# Fitting a minibinder to a ketosteroid isomerase-like protein

How can a small helical protein cover a surface that is partly oily and partly charged? This site, on a ketosteroid isomerase-like protein from Pseudomonadota, mixes isoleucines and methionines with arginines, an aspartate and exposed backbone. A binder has to shelter the nonpolar groups without stranding the polar ones.

Target: MSITDPEQRVWLTEGGIELDAEQSPWHRRSTPNEEEIAMPALDEAFDEFMKRRESVSLDYINGNSATLIGISTAHDPATFFPPSGDLIEGAVAVNASNEKGAILFREGSTGGFEVLQSWSEGNLGFWTGLQRAKIRMAGQDREVPMSLRVTEVFRREEGEWKLVHRHADILKSSP

Starting binder, 67 residues: SLEDMSPEAREFLEALLESAEFELDAVGEDDEEAQEEVVEQAANFGESQLGVSKEEFRRMLRERRRR

Co-folded model of the target and the binder:
């Protein structure tokens, strides 16, 4: 598979993750030539990617599925376990499902990840935790909460992290 | 199942049904193709996010529009 990221730019944000010079097991060089040449997302450290993954989720709940499709694998195998308890199998089917899922979301939705576990080794990474959001939908003057239990697995494909598996279900209230 | 749904999920389901009704009104009764597209998209969303079957979602939406 060729890298076909139409927006080859990955903005290495100064997010909430501190990257001390002393400790970064997933060091990514983001320095020489950045001003002269747009750096692609190749060799992005997983913890930097997780910041981008969260930003992608915000795009999604604001009605833009394009960035999620852009970080999702185009190659089999790929799987999605939605809250319905079904299995969606295949990169095409998973991407089509995610594209349909954004259509009623509207601007004004807010949300983010509460990462409970995260790990990467070589070309494989995952996170598990909660995705909490307040969702605006078409025709609504209010926001409604949506809280999910999520595990996602990513595989590095030609230098870019790609979503290959998502498991999500509704977080039930607990006492 | 609907009986086992958390209060948060029920609130989301209600908002989804209201949103679908809004879109159905916006496209107008005479455009049957657009009406069906709205219903199918909302039903897909309810299934994928809440685990509500498309059949059940369509039934709930029909009941709301009858009043």
């Amino acid at each position: 598979m060729s890298i076909t990221d139409p927006e080859q730019r990955v903005w290495l944000t100064e997010g909430g993750i501190e990257l001390d010079a002393e400790q970064s097991p997933w060091h990514r060089r983001s320095t020489p030539n950045e001003e002269e040449i747009a750096m692609p997302a190749l060799d992005e450290a997983f913890d930097e990617f997780m910041k981008r993954r969260e930003s992608v989720s915000l795009d999604y709940i604001n009605g833009n599925s394009a960035t999620l499709i852009g970080i999702s694998t185009a190659h089999d195998p790929a799987t999605f376990f939605p809250p319905s308890g079904d299995l969606i199998e295949g990169a095409v089917a998973v991407n089509a499902s995610n594209e349909k899922g954004a259509i009623l979301f509207r601007e004004g939705s807010t949300g983010g990840f509460e990462v409970l576990q995260s790990w990467s080794e070589g070309n494989l990474g995952f996170w598990t935790g909660l995705q909490r959001a307040k969702i605006r939908m078409a025709g609504q003057d209010r926001e409604v909460p949506m809280s999910l239990r999520v595990t996602e697995v990513f595989r590095r494909e030609e230098g870019e992290w790609k979503l290959v598996h998502r498991h999500a279900d509704i977080l039930k209230s607990s006492p | 199942s609907l009986e086992d749904m958390s209060p948060e999920a029920r609130e989301f389901l209600e908002a989804l049904l209201e949103s679908a009704e809004f879109e159905l009104d916006a496209v107008g009764e005479d455009d049957e193709e657009a009406q069906e597209e709205v219903v199918e998209q909302a039903a897909n969303f309810g299934e994928s996010q809440l685990g509500v079957s498309k059949e059940e979602f369509r039934r709930m939406l029909r009941e709301r529009r009858r009043r």

All structures and binding changes here come from a prediction model, not from measurement. Each candidate is compared with the working design, the best so far, which is initially the starting binder.

## The two contacting helices

What happens when the binder's helix 1 gets two shorter side chains, F12L/E18D?

Result: Predicted binding is about the same. Phe12 lies against the target's Ile135, Met137, Val144 and Met146, whereas leucine keeps only Met146. Asp18 preserves Glu18's salt bridge to target Arg142. The binder's Glu8 and Ala15 lose contacts while its residues 48 to 50 gain some, which may compensate.

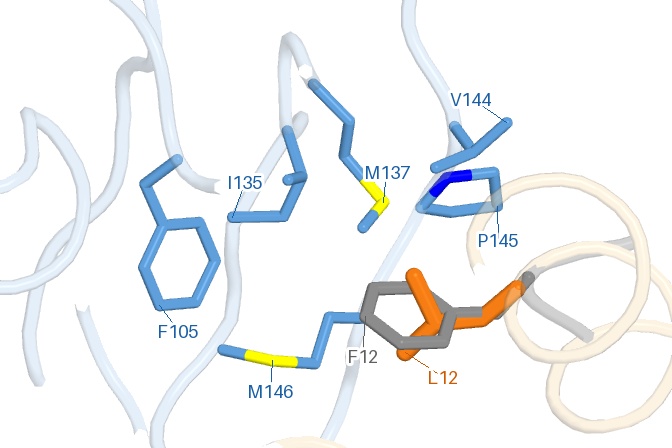
F12L beside target Ile135, Met137, Val144 and Met146, with the old side chain gray, the new one orange and target residues blue. In every panel, a dashed line is a polar contact in that particular model; only those that persist from model to model count as bonds in the text.

What does E23F do, putting an aromatic ring farther along helix 1?

Result: The mutation is predicted to be harmful. Glu23 forms a salt bridge with target Arg106 and rests against Ala138. Phenylalanine cannot pair with that charge, a likely cause, but the model places this candidate too uncertainly to show new contacts.

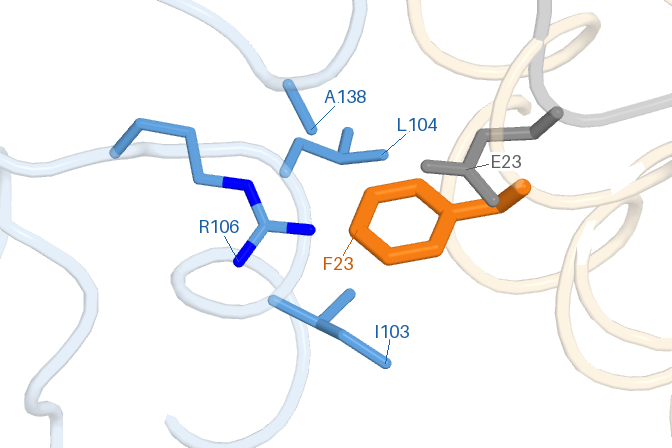
E23F with target Leu104, Arg106 and Ala138.

How does Q41H, in helix 2, fare?

Result: It is predicted to be harmless, with no clear gain. Glutamine and histidine both lean on target Ile103, so the ring appears to do the same job here.

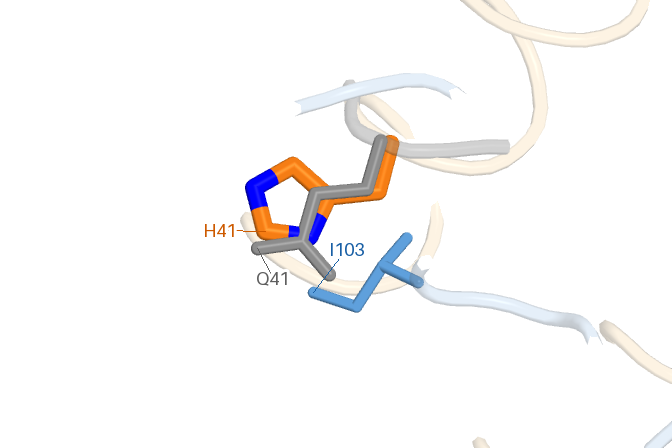
Q41H with target Ile103.

What follows from reversing a charge in helix 1 with E18R?

Result: The reversal is predicted to be tolerated. The salt bridge to target Arg142 disappears, and Arg18 only grazes Gln140. Elsewhere, the binder's Ser19 gains a hydrogen bond to Gln140, while its Glu8 leaves Pro145 and Met146 and touches Ser173.

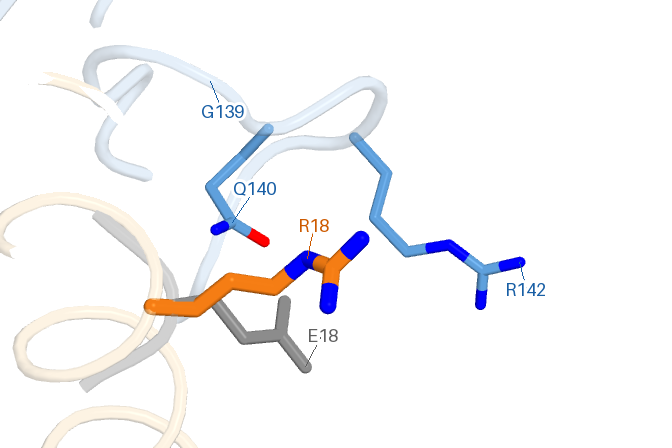
E18R with target Gln140 and Arg142.

And what about E18D alone, a shorter acid at that position?

Result: Predicted binding is essentially unchanged. This time Asp18 misses target Arg142 and just brushes Gln140, while the binder's Ser19 meets Leu104. Both single mutations give up the bridge without evident cost, suggesting that it contributes little, as is common for charge pairs exposed to water.

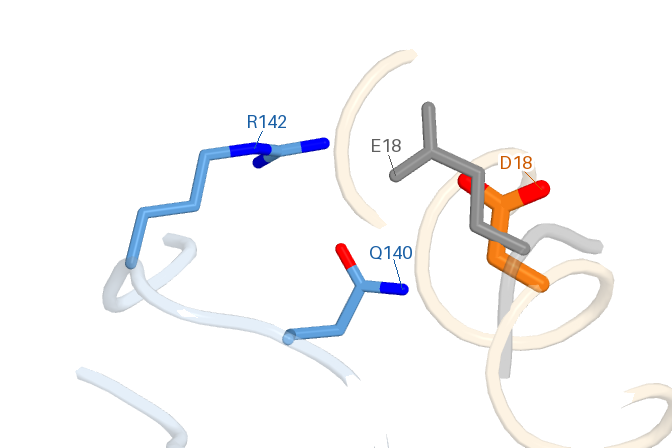
E18D with target Gln140 and Arg142.

Near the start of helix 1, what is the effect of E8Y?

Result: This candidate is a poorer predicted binder. Glu8 lies against target Pro145 and Met146 and hydrogen-bonds to the backbone of Met146 and Ser147, as well as to the Ser147 side chain. No reliable arrangement emerges with tyrosine. A compact carboxylate can accept several hydrogen bonds at a strand's edge, which a bulky phenol probably cannot reproduce.

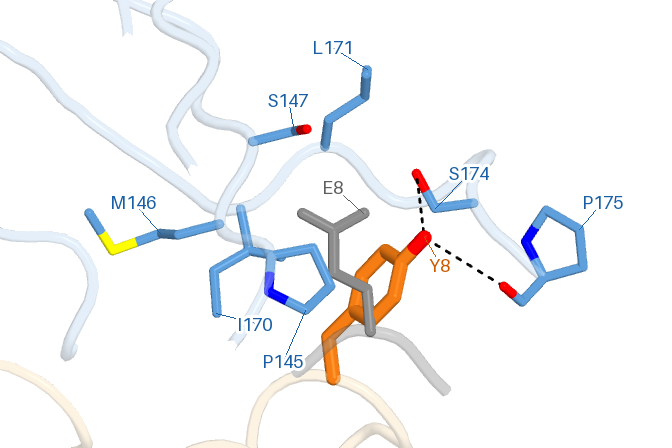
E8Y with target Pro145, Met146, Ser147 and Ile170.

## Position 47 in helix 2

What comes of trimming an acid to a methyl group with E47A?

Result: There is neither a predicted gain nor a loss. Glu47 sits near the like charge of target Asp86. Alanine removes that pairing, and its backbone hydrogen-bonds to Ser84, yet neither change registers in the outcome.

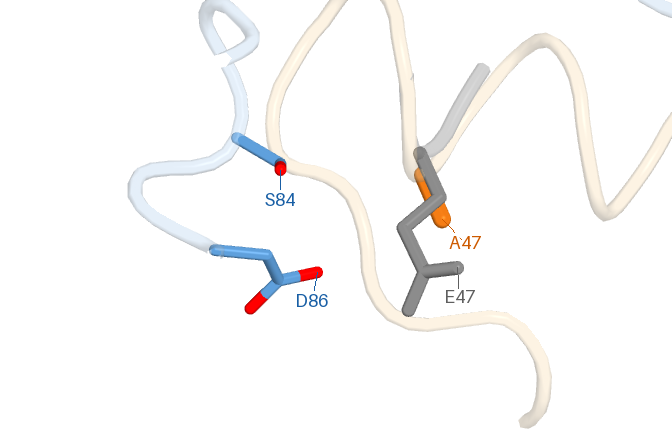
E47A with target Ser84 and Asp86.

What if the acid is only shortened, as in E47D?

Result: This too is predicted to be harmless. Asp47 makes the backbone hydrogen bond to target Ser84 and remains close to Asp86. Keeping the charge does about as well as deleting it, so any repulsion seems mild.

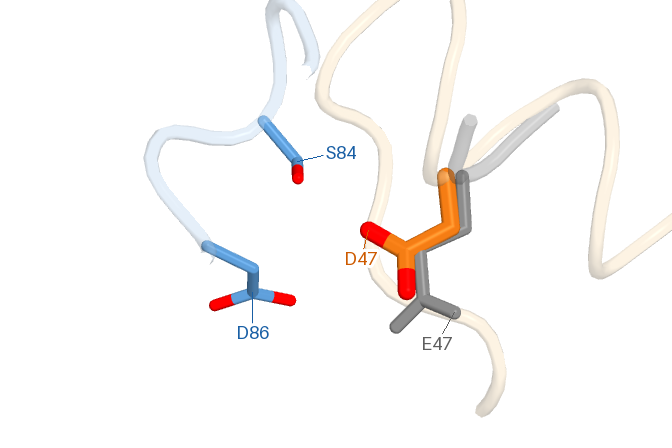
E47D with target Ser84 and Asp86.

How does the neutral amide of E47Q compare?

Result: Predicted binding holds steady. Gln47 sheds the charge but makes only glancing contact with target Ser84 and Asp86. Evidently, neutralizing this position is not enough for a gain.

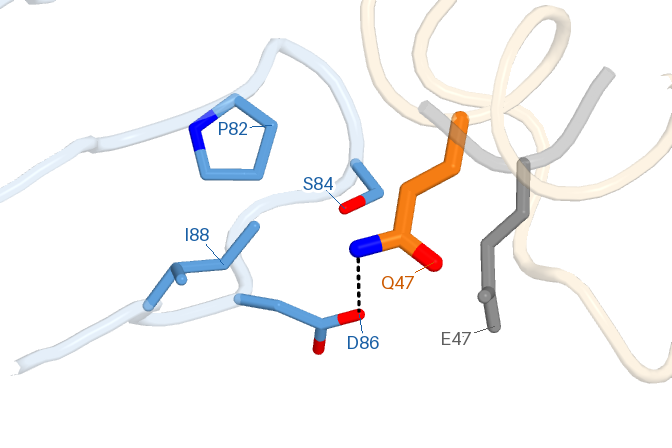
E47Q with target Ser84 and Asp86.

## Helix 1 and the loop before it

What does a small polar side chain do in E23T?

Result: Predicted binding is weaker, and the complex is too uncertain to read. Threonine has neither the reach nor the charge that Glu23 uses to engage target Arg106. Since a large and a small replacement both fall short, the lost salt bridge is a more plausible explanation than crowding alone.

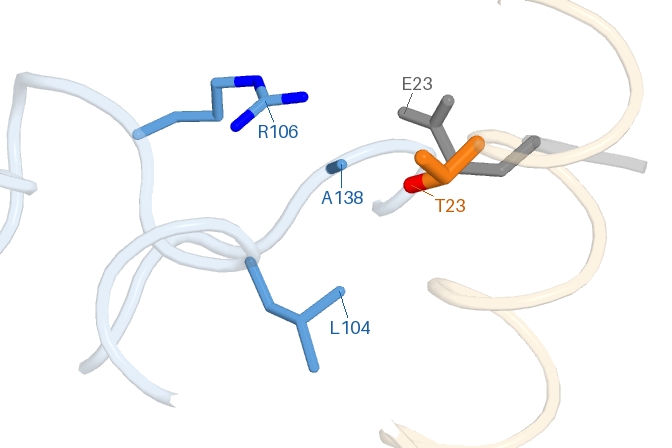
E23T with target Arg106 and Ala138.

How does the middle of helix 1 respond to A15E?

Result: The mutation is predicted to be damaging. Ala15 fits against target Val144, and its backbone hydrogen-bonds to Gln140. The model finds no dependable placement for the glutamate version. Presumably a long, charged side chain suits this close nonpolar contact poorly.

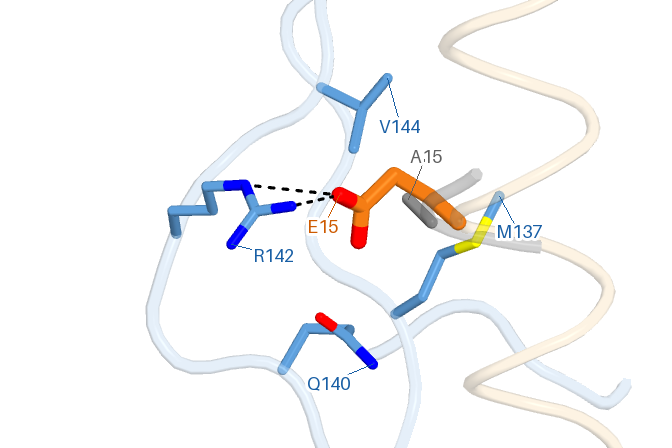
A15E with target Met137, Gln140, Arg142 and Val144.

What changes with P7Q, at the beginning of helix 1?

Result: The swap is predicted to be tolerated. Pro7 only skims target Ser173, and glutamine finds no lasting partner, which suggests a peripheral position. The binder's Glu11 also loses contact with Val144, at no apparent cost. Nothing has yet displaced the starting binder.

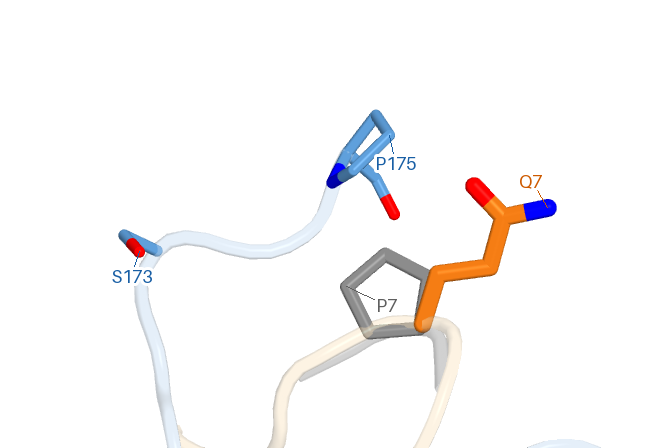
P7Q with target Ser173 and Pro175.

What about M5L/S6P, in the loop leading into that helix?

Result: The pair brings a predicted gain and becomes the working design. Met5 has no stable target contact, while Leu5 lightly touches Ile170. Ser6 brushes target residues 170 to 173, whereas Pro6 settles against Ile170 and Lys172. The binder's Ala15 also gains Met137, and its Glu8 loses the hydrogen bond to Met146's backbone. Proline offers a nonpolar ring and may stiffen the loop, but neither mutation is tested alone, so the credit belongs to the pair.

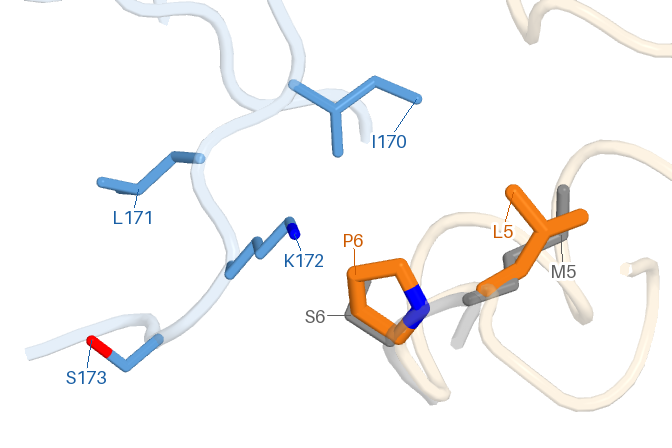
M5L/S6P with target Ile170, Leu171, Lys172 and Ser173.

## The face of helix 2

What happens when A42H adds a ring to helix 2?

Result: The mutation is predicted to be helpful and is carried forward. Ala42 scarcely reaches target Leu104, but histidine lies against it, and so now does the binder's Phe45. Covering this leucine plausibly outweighs the contacts lost, those of binder Ala15 and Ser19 with Met137 and of binder Gln41 with Ile103.

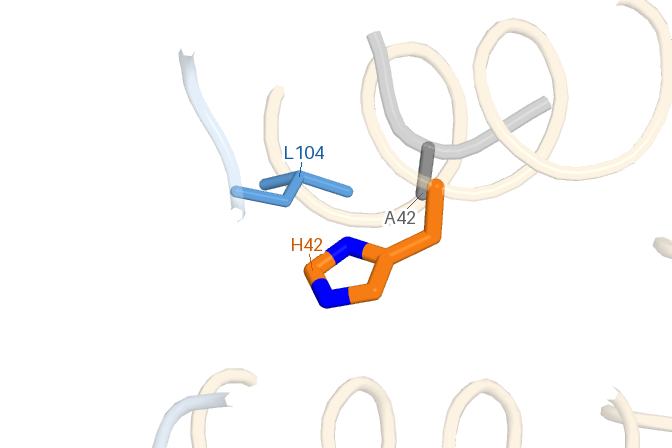
A42H with target Leu104.

How does E47H fare on this background?

Result: Predicted binding is stronger, and His47 joins the working design. Glu47 here makes only a faint contact with target Ser84. Histidine rests on that serine and hydrogen-bonds to Asp86, although the binder's Phe45 loses Gly101. Alanine, aspartate and glutamine make no such bond, so a well-placed donor may be what counts. Those three were tested on the starting binder, however, which limits the comparison.

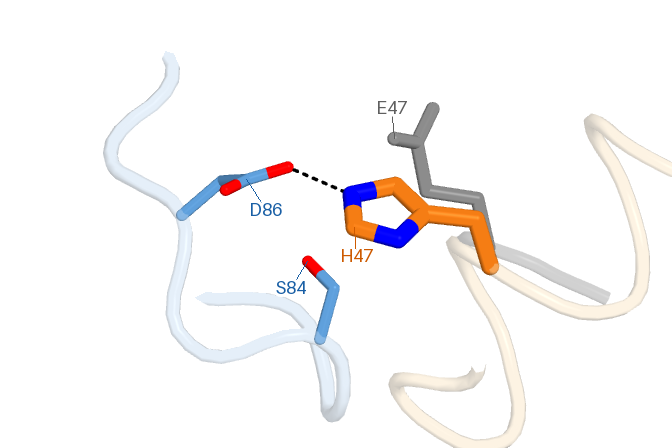
E47H with target Ser84 and Asp86.

What does Q41H do in this new setting?

Result: It gives a predicted loss, so Gln41 stays. Glutamine, which touches target Ile103 again in the working design, and histidine make the same contact, and the binder's Phe45 even regains Gly101. The contacts do not explain the decline. Since this mutation is neutral in the starting binder, its effect seems to depend on context, perhaps on the adjacent His42.

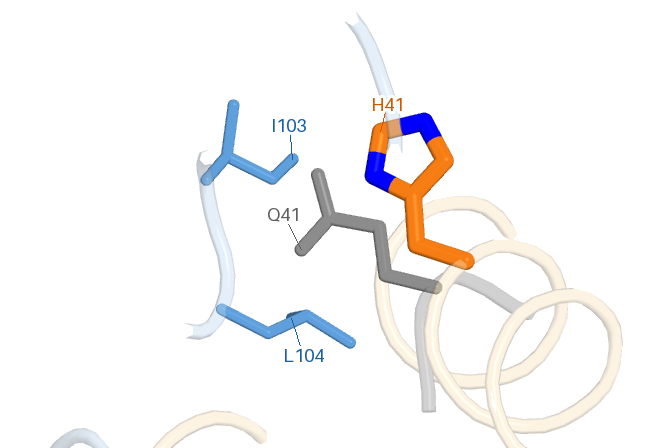
Q41H with target Ile103 and Leu104.

## The whole interface

The best design carries M5L/S6P/A42H/E47H. It is a far better predicted binder than the starting one, and its interface is modelled with confidence.

Final binder: SLEDLPPEAREFLEALLESAEFELDAVGEDDEEAQEEVVEQHANFGHSQLGVSKEEFRRMLRERRRR

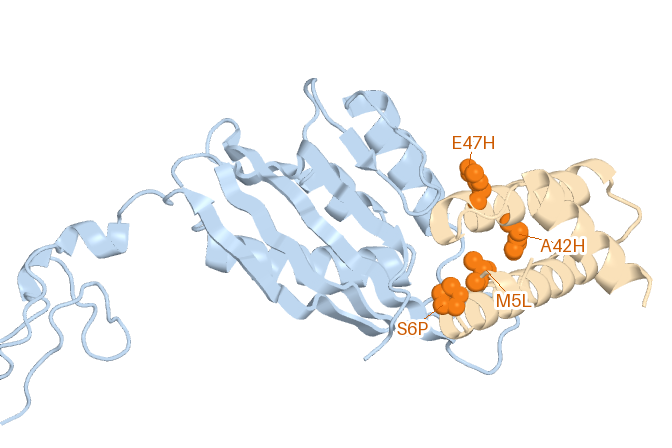
The final complex, with the target pale blue, the binder pale orange and side chains that differ from the start as orange spheres.

So what does this target want? Along binder helix 1, the predictions favor a nonpolar center flanked by two acids. Phe12, Ala15 and Leu16 cover the target patch of Ile135, Met137, Val144 and Met146, although leucine at 12 is tolerated alongside E18D. Binder Glu8 hydrogen-bonds to target Ser147, and binder Glu23 pairs with target Arg106.

Around this center, the predictions favor Leu5 with Pro6 near target Ile170, His42 against target Leu104, and His47 as a hydrogen-bond partner for target Asp86. Binder positions 7 and 18 appear forgiving. The changes they disfavor are tyrosine at 8, glutamate in place of the small Ala15, loss of the acid at 23, and histidine at 41 once the other mutations are in place.